Q: The target is amidophosphoribosyltransferase from Akkermansia.

Target sequence: MPDMLGTVFREWLSWVYPFICELCGRGGLDVCHVCPECRERFLPVEPPCCAVCGEPAEGSFIQSGLCRRCAEAAPSFEEARAAYVNEGALRDLLLAFKYAGAVHLSGTFAGMMADAVRGNPHWFGGKKRLLVPVPMHRRKLVRRGYNQAQELAVLLGRELGWPCAGVLKRLPDRLPQASLAREQRLRHARKIYAADEQRIKRHPVAGRDVLLVDDVFTTGATADACAHLLLRAGAASVCVFTLARTHHAWHG

Starting minibinder sequence: MEEELREIVSVMFQIGAPGVSSEERDELEEELAELLDDVQDKYNLSMMEVLERVLRVAEEIYGESPKFRDNLDEIRRNYGKDFDVVLMKFLN

This is the structural model for those sequences.
Amino acid sequence: MPDMLGTVFREWLSWVYPFICELCGRGGLDVCHVCPECRERFLPVEPPCCAVCGEPAEGSFIQSGLCRRCAEAAPSFEEARAAYVNEGALRDLLLAFKYAGAVHLSGTFAGMMADAVRGNPHWFGGKKRLLVPVPMHRRKLVRRGYNQAQELAVLLGRELGWPCAGVLKRLPDRLPQASLAREQRLRHARKIYAADEQRIKRHPVAGRDVLLVDDVFTTGATADACAHLLLRAGAASVCVFTLARTHHAWHG
Amino acid sequence: MEEELREIVSVMFQIGAPGVSSEERDELEEELAELLDDVQDKYNLSMMEVLERVLRVAEEIYGESPKFRDNLDEIRRNYGKDFDVVLMKFLN
Repeated sequence: MPDMLGTVFREWLSWVYPFICELCGRGGLDVCHVCPECRERFLPVEPPCCAVCGEPAEGSFIQSGLCRRCAEAAPSFEEARAAYVNEGALRDLLLAFKYAGAVHLSGTFAGMMADAVRGNPHWFGGKKRLLVPVPMHRRKLVRRGYNQAQELAVLLGRELGWPCAGVLKRLPDRLPQASLAREQRLRHARKIYAADEQRIKRHPVAGRDVLLVDDVFTTGATADACAHLLLRAGAASVCVFTLARTHHAWHG
Repeated sequence: MEEELREIVSVMFQIGAPGVSSEERDELEEELAELLDDVQDKYNLSMMEVLERVLRVAEEIYGESPKFRDNLDEIRRNYGKDFDVVLMKFLN
């Protein structure tokens, strides 16, 4: 029989890492796991970008400030921004964060996100917002021990002095979202999220300007579904912020 | 908060109790995840901070238990000198 306390305690300790750079091994970092030099290797998302979904314009296909997809079908959120492109060393760290239990990266990532917001004071209408994390399925939460988006939202809120509330939940899904085409992912996502009514009583969203937080923005299906629910719950506006986004150029 | 943390500790120990069926363990693990998530949200804590507080309450309740001490000693051996730094952070 497994010794549950010892097993859980050992798993918790695996989340505490010395302050050395995860990429180059430099020690002596101040409550940080990526040194400034390695951080310069991360590729910021460069303007111009779609005014709505934040997709970079690699060329001239953004019509009236919008990408083709947003011009054809506006999502529920007003504005989505990502600090970095999900490539190279950052992608590897995000995979470790998402799938290998590297929760110790949370503070470093939240600091990077805070720096991006401070460096772009016009983002999200230039307003302080209620941070709402994208929810994780409870079975995955048990297996991983934490929700990546919630870690980022809590710590980002601390960095910015903005409130945070986990008012959404994910219902059991029947199909992996990653296996679906983009159109199918959009429809599927709207079926698998719900407002957490008990949490909304604790943290009302009515009349609030919300910033939805996640680690990576891909097709926007998750963000659209969550924004839809928040607007139905009475939020005055919903924007989206992620550490990274995938690069989906118009020629693929 | 202390009552919620004590409930979390209680569920953790129930999961490890002898004779727990696979189905019962799954239900308790889901309850544990829900309790941890609720505390994190209610008190605006990182999961590391939630776990730190859970560990403190577990030490208060079970710190004189020979089984609990043996588990801590095993973990101490596995982490070497870094264990004391981590333990001081989580126990203070």

A: All structures and outcomes here come from computation, not from experimental measurement.

Q: Is the binder replacement Leu51 to Gln harmful or helpful?

A: Helpful, according to the prediction, so this mutant becomes the best design so far. Leu51, in the binder's third helix, rests against the target's Trp12 and Trp15, whereas the polar Gln finds no lasting partner. The binder shifts on the target, and its Leu55 loses contact with target Phe9. These losses do not explain the gain, though the new placement may suit the binder better overall.

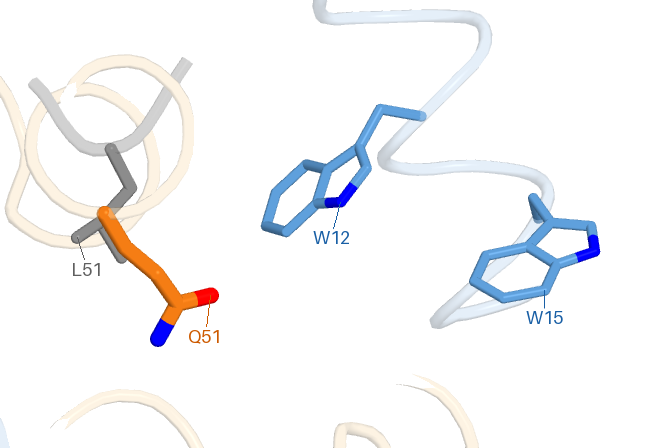
Leu51 to Gln, with the old side chain in gray, the new one in orange, and target Trp12 and Trp15 in blue. These views use one predicted model apiece and draw its polar contacts as dashes; only those that persist from model to model count as bonds in the text.

Q: After Met48 to Glu, does the binder attach better than before?

A: No, it is predicted to attach less well, and Met48 stays. This third-helix residue lies against a hydrophobic patch formed by the target's Phe9, Trp12, Leu13, Tyr17 and Val103. The Glu mutant cannot be placed reliably on the target, so its contacts are unknown. A likely cause is the cost of pulling a charged group out of water into such greasy surroundings.

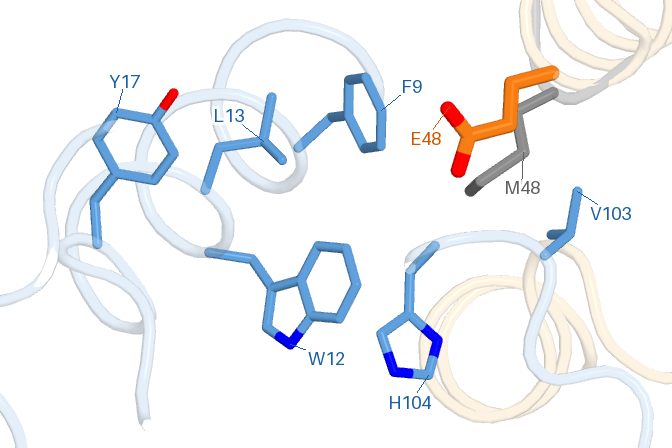
Met48 to Glu, with target Phe9, Trp12, Leu13, Tyr17 and Val103.

Q: Where does the Gln51 to Ala mutant stand relative to the best design so far?

A: Level with it in predicted binding, so Gln51 is kept. Unlike Gln, Ala sits against target Trp12. The binder also moves, bringing its Met12, Leu36 and Met47 against the target's Val8, Trp12 and Trp15, respectively. Since Ala and Gln do about equally well while Leu does worse, avoiding a large hydrophobic side chain here may matter more than any particular contact.

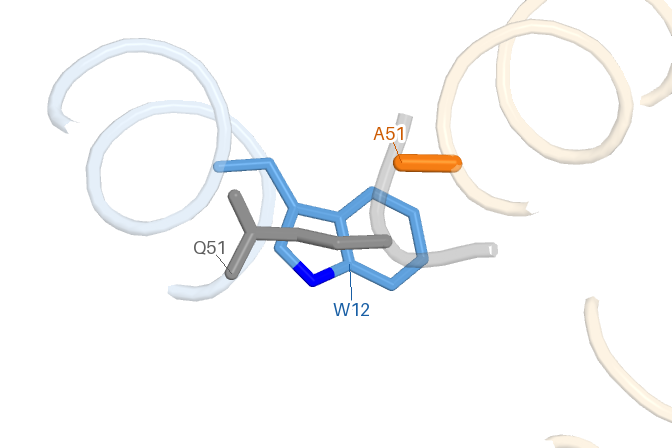
Gln51 to Ala, with target Trp12.

Q: Is the Ala33 to Gly mutant predicted to be the better binder?

A: Yes, predicted far better, and it becomes the best design so far. Ala33, in the binder's second helix, presses on target Arg138, while Gly only grazes the target's Arg138, Leu141 and Val142. Binder Glu30 now meets target Arg138, and binder Glu34 gains a salt bridge to target Arg199, although binder Asp37 leaves target Leu141. Gly usually destabilizes a helix, but removing the methyl group may let the neighboring acidic residues settle against the target's arginines.

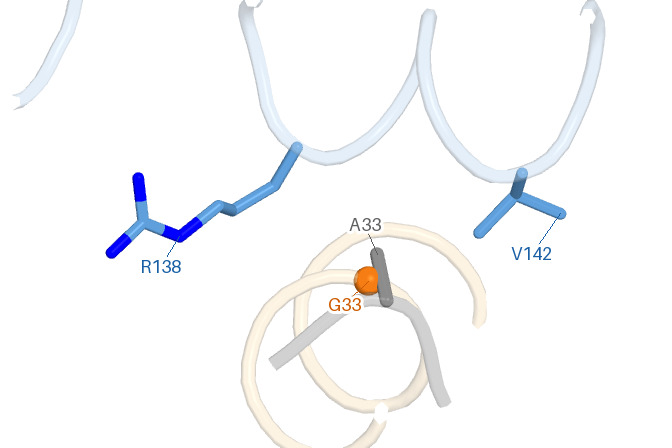
Ala33 to Gly, with target Arg138 and Val142.

Q: Would the binder bind better or worse after Asp41 to Asn?

A: Worse, by the prediction, so Asp41 stays. From the second helix, Asp forms a salt bridge with target Arg202, lies against target Arg199, and hydrogen bonds to the target's His203 and Gly166 backbone. Asn keeps only the Gly166 bond and adds one to target Gln150. The binder's Glu34 and Asp38 also lose salt bridges, and its Lys42 parts from target Arg202. Asn is nearly the same size as Asp but neutral, which suggests that the charge helps anchor this whole stretch.

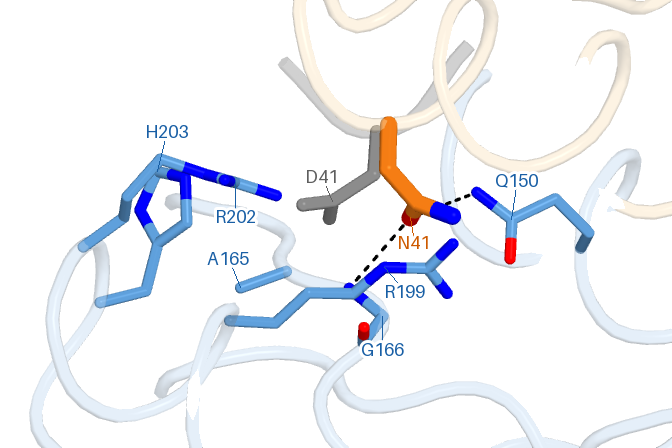
Asp41 to Asn, with target Gln150, Gly166, Arg199, Arg202 and His203.

Q: Tell me whether Asn44 to His affects binding.

A: It seems to: predicted binding weakens, and Asn44 is retained. In this loop between the second and third helices, either residue uses its backbone to hydrogen bond to target Arg158. With His, however, the binder repositions. Its Asp41 gains a salt bridge to target Arg199, but its Glu34 loses bridges to target Arg138 and Arg199, and its Glu30 leaves Arg138. The cost may therefore arise away from the loop itself.

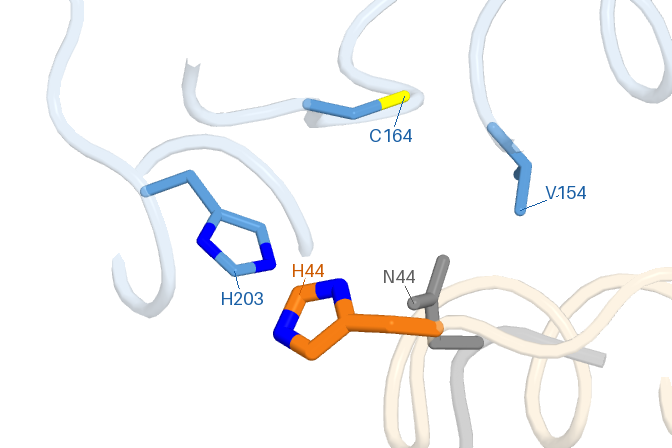
Asn44 to His, with target Val154, Cys164 and His203.

Q: Is Glu49 to Gly harmful or helpful?

A: Very harmful to predicted binding, so Glu49 stays. This third-helix residue forms a salt bridge with target Arg158, and Gly offers no stable contact in its place. Losing that charge pair is the simplest explanation, and the flexibility of Gly may also loosen the helix beside binder Met48.

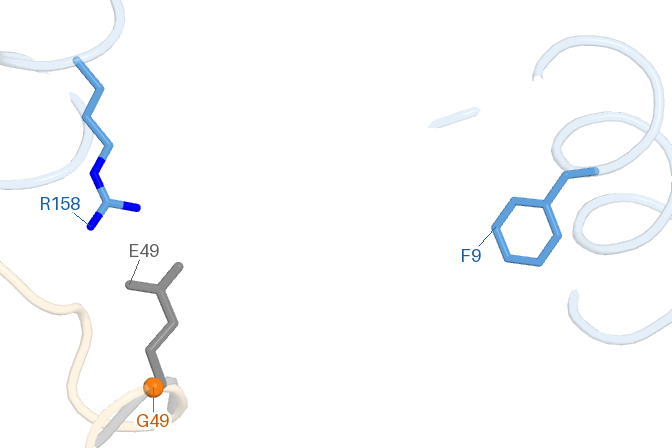
Glu49 to Gly, with target Phe9 and Arg158.

Q: With Asp37 to Glu and Asp84 to Phe together, does the binder attach better?

A: Yes, it is predicted to attach better, and both replacements enter the best design so far. In the second helix, Asp37 has a salt bridge to target Arg199. The longer Glu keeps it, adds another to target Arg138, and lies along both arginines and target Leu141. In the fifth helix, Asp84 only brushes target Val142, whereas Phe rests on target Gly145. Meanwhile, binder Glu30 loses contact with target Arg139, and binder Glu34 loses its bridge to target Arg199. Longer reach and added nonpolar contact could both help, but neither replacement is tested alone, so the credit cannot be assigned.

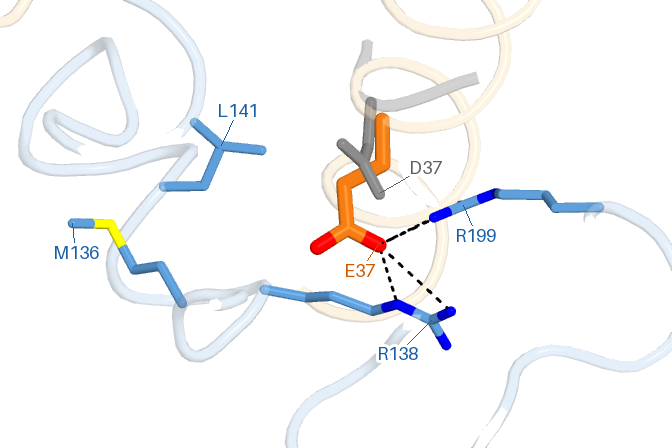
Asp37 to Glu, with target Met136, Arg138, Leu141 and Arg199.

Q: Where does Arg56 to Lys stand against the best design so far?

A: About level in computed binding, and Arg56 remains. From the third helix, Arg leans on target Leu5, which the shorter Lys hardly reaches. The positive charge is preserved, and the contact with Leu5 appears to contribute little.

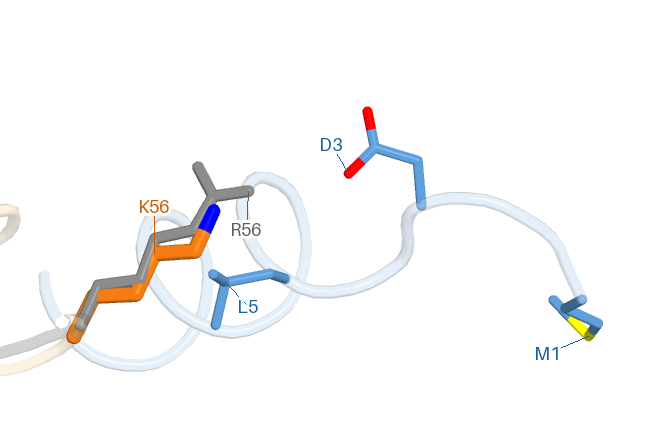
Arg56 to Lys, with target Met1, Asp3 and Leu5.

Q: Is the Tyr79 to Ser mutant predicted to be the better binder?

A: No, predicted comparable, so Tyr79 is kept. This loop residue sits against the target's Phe9 and Trp12, and its backbone hydrogen bonds to target Tyr17. Ser holds none of these contacts, and the binder's Met48, Glu52 and Arg56 lose touch with the target's Leu13, Phe9 and Leu5, respectively. The contacts do not explain why so much can go at no apparent cost.

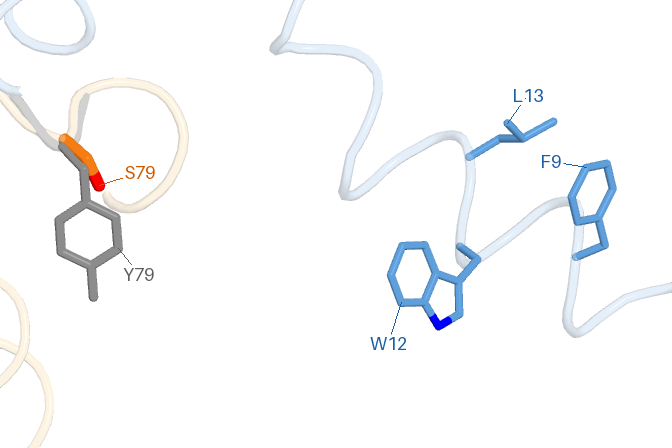
Tyr79 to Ser, with target Phe9, Trp12 and Leu13.

Q: Would binding be better or worse after Asn44 to Tyr?

A: Neither, it is expected to be similar, and Asn44 stays. Tyr preserves the loop's backbone bond to target Arg158, adds contacts with target Val154 and Cys164, and hydrogen bonds to the backbone of target Trp162. These additions bring no clear benefit. They do suggest that a ring can fit here, so size alone is unlikely to explain the result with His.

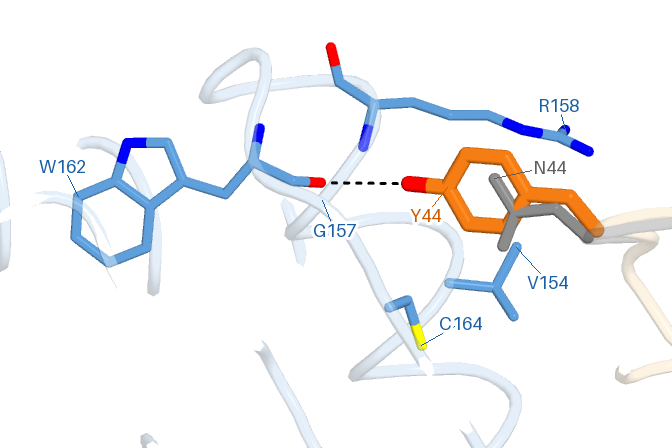
Asn44 to Tyr, with target Val154, Arg158, Trp162 and Cys164.

Q: Tell me whether Glu34 to Phe combined with Asp41 to Glu affects binding.

A: It seems to: modelled binding weakens, and neither second-helix replacement is kept. Phe34 lies against the target's Arg138 and Arg199 and bonds to Arg199 through its own backbone, but gives up the salt bridge Glu made with Arg138. Glu41 retains the links to target Arg202 and His203 and touches target Ala165, yet loses Asp's contacts with target Gly166 and Arg199. Binder Glu30 gains a bridge to target Arg138, while the binder's Glu37 and Lys42 fit less snugly against the target's arginines. The lost charge at 34, the extra length at 41, or both could be responsible.

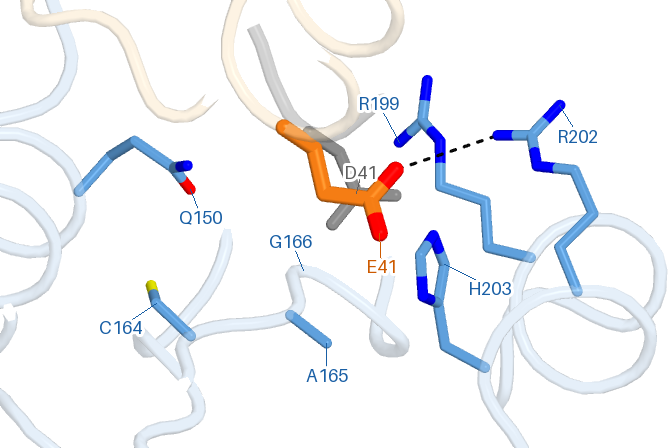
Asp41 to Glu, with target Ala165, Gly166, Arg199, Arg202 and His203.

Q: Is Leu45 to Tyr harmful or helpful?

A: Neither, as predicted, so Leu45 remains. Both side chains at this loop position only skim the target's Val154 and Arg158, which probably leaves the replacement little chance to influence the interface.

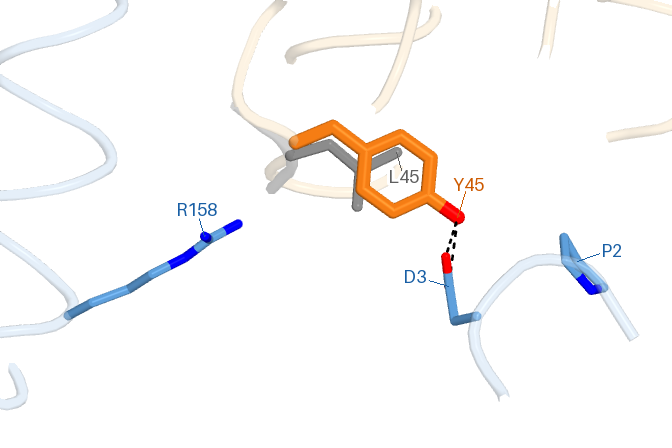
Leu45 to Tyr, with target Pro2, Asp3 and Arg158.

Q: After Gly33 to Ala, does the binder attach better than before?

A: No, it is predicted to attach less well, and Gly33 stays. Where Gly makes only glancing contact, the restored methyl group presses on the target's Arg138 and Leu141. Binder Glu37 no longer lies closely along target Arg138 and Arg199, and binder Arg56 leaves target Leu5. This agrees with the earlier comparison at this position and suggests that even a small side chain crowds the second helix's approach.

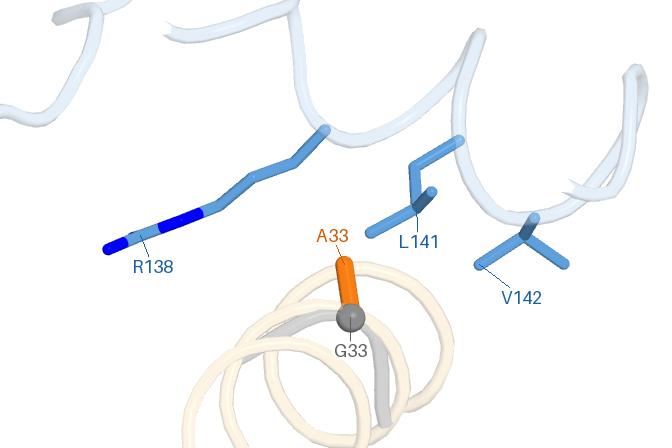
Gly33 to Ala, with target Arg138, Leu141 and Val142.

Q: Which design is best overall?

A: The one carrying Ala33 to Gly, Asp37 to Glu, Leu51 to Gln and Asp84 to Phe. Its predicted binding is far better than that of the starting design, and its interface is modelled with confidence. In this complex, binder Gln51 also hydrogen bonds to the backbone of target Gly145.

Its sequence: MEEELREIVSVMFQIGAPGVSSEERDELEEELGELLEDVQDKYNLSMMEVQERVLRVAEEIYGESPKFRDNLDEIRRNYGKDFFVVLMKFLN

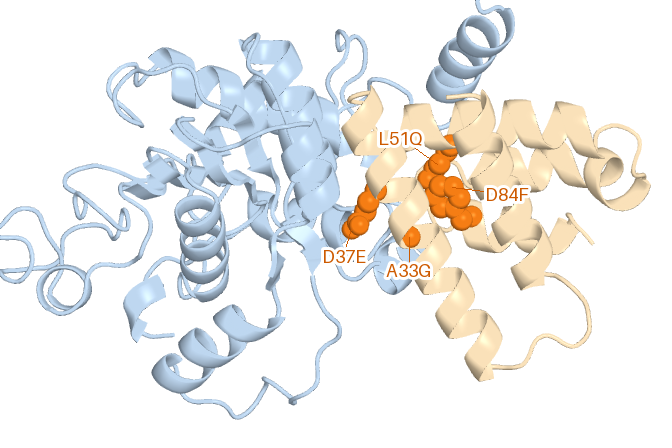
The whole final complex, with the target in pale blue, the binder in pale orange, and side chains that differ from the start as orange spheres.

Q: What does this target want from a binder?

A: The predictions favor acidic side chains facing the target's arginines. Binder Asp41 pairs with target Arg202 amid a network of hydrogen bonds, and binder Glu49 pairs with target Arg158. Binder Glu37, spanning target Arg138 and Arg199, is favored together with binder Phe84. The binder's Asp26, Glu29, Glu34 and Asp38 extend the acidic face, though none is tested alone.

The predictions also favor a hydrophobic Met at binder position 48 against the target's Phe9, Leu13 and Val103, Gly at 33 where room appears tight, and Gln or Ala over Leu at 51. Binder positions 45, 56 and 79 tolerate the replacements tried, and 44 accepts Tyr. What the predictions disfavor is removing the charge at 41 or 49, placing Glu at 48, Ala at 33 or His at 44, and combining Phe34 with Glu41.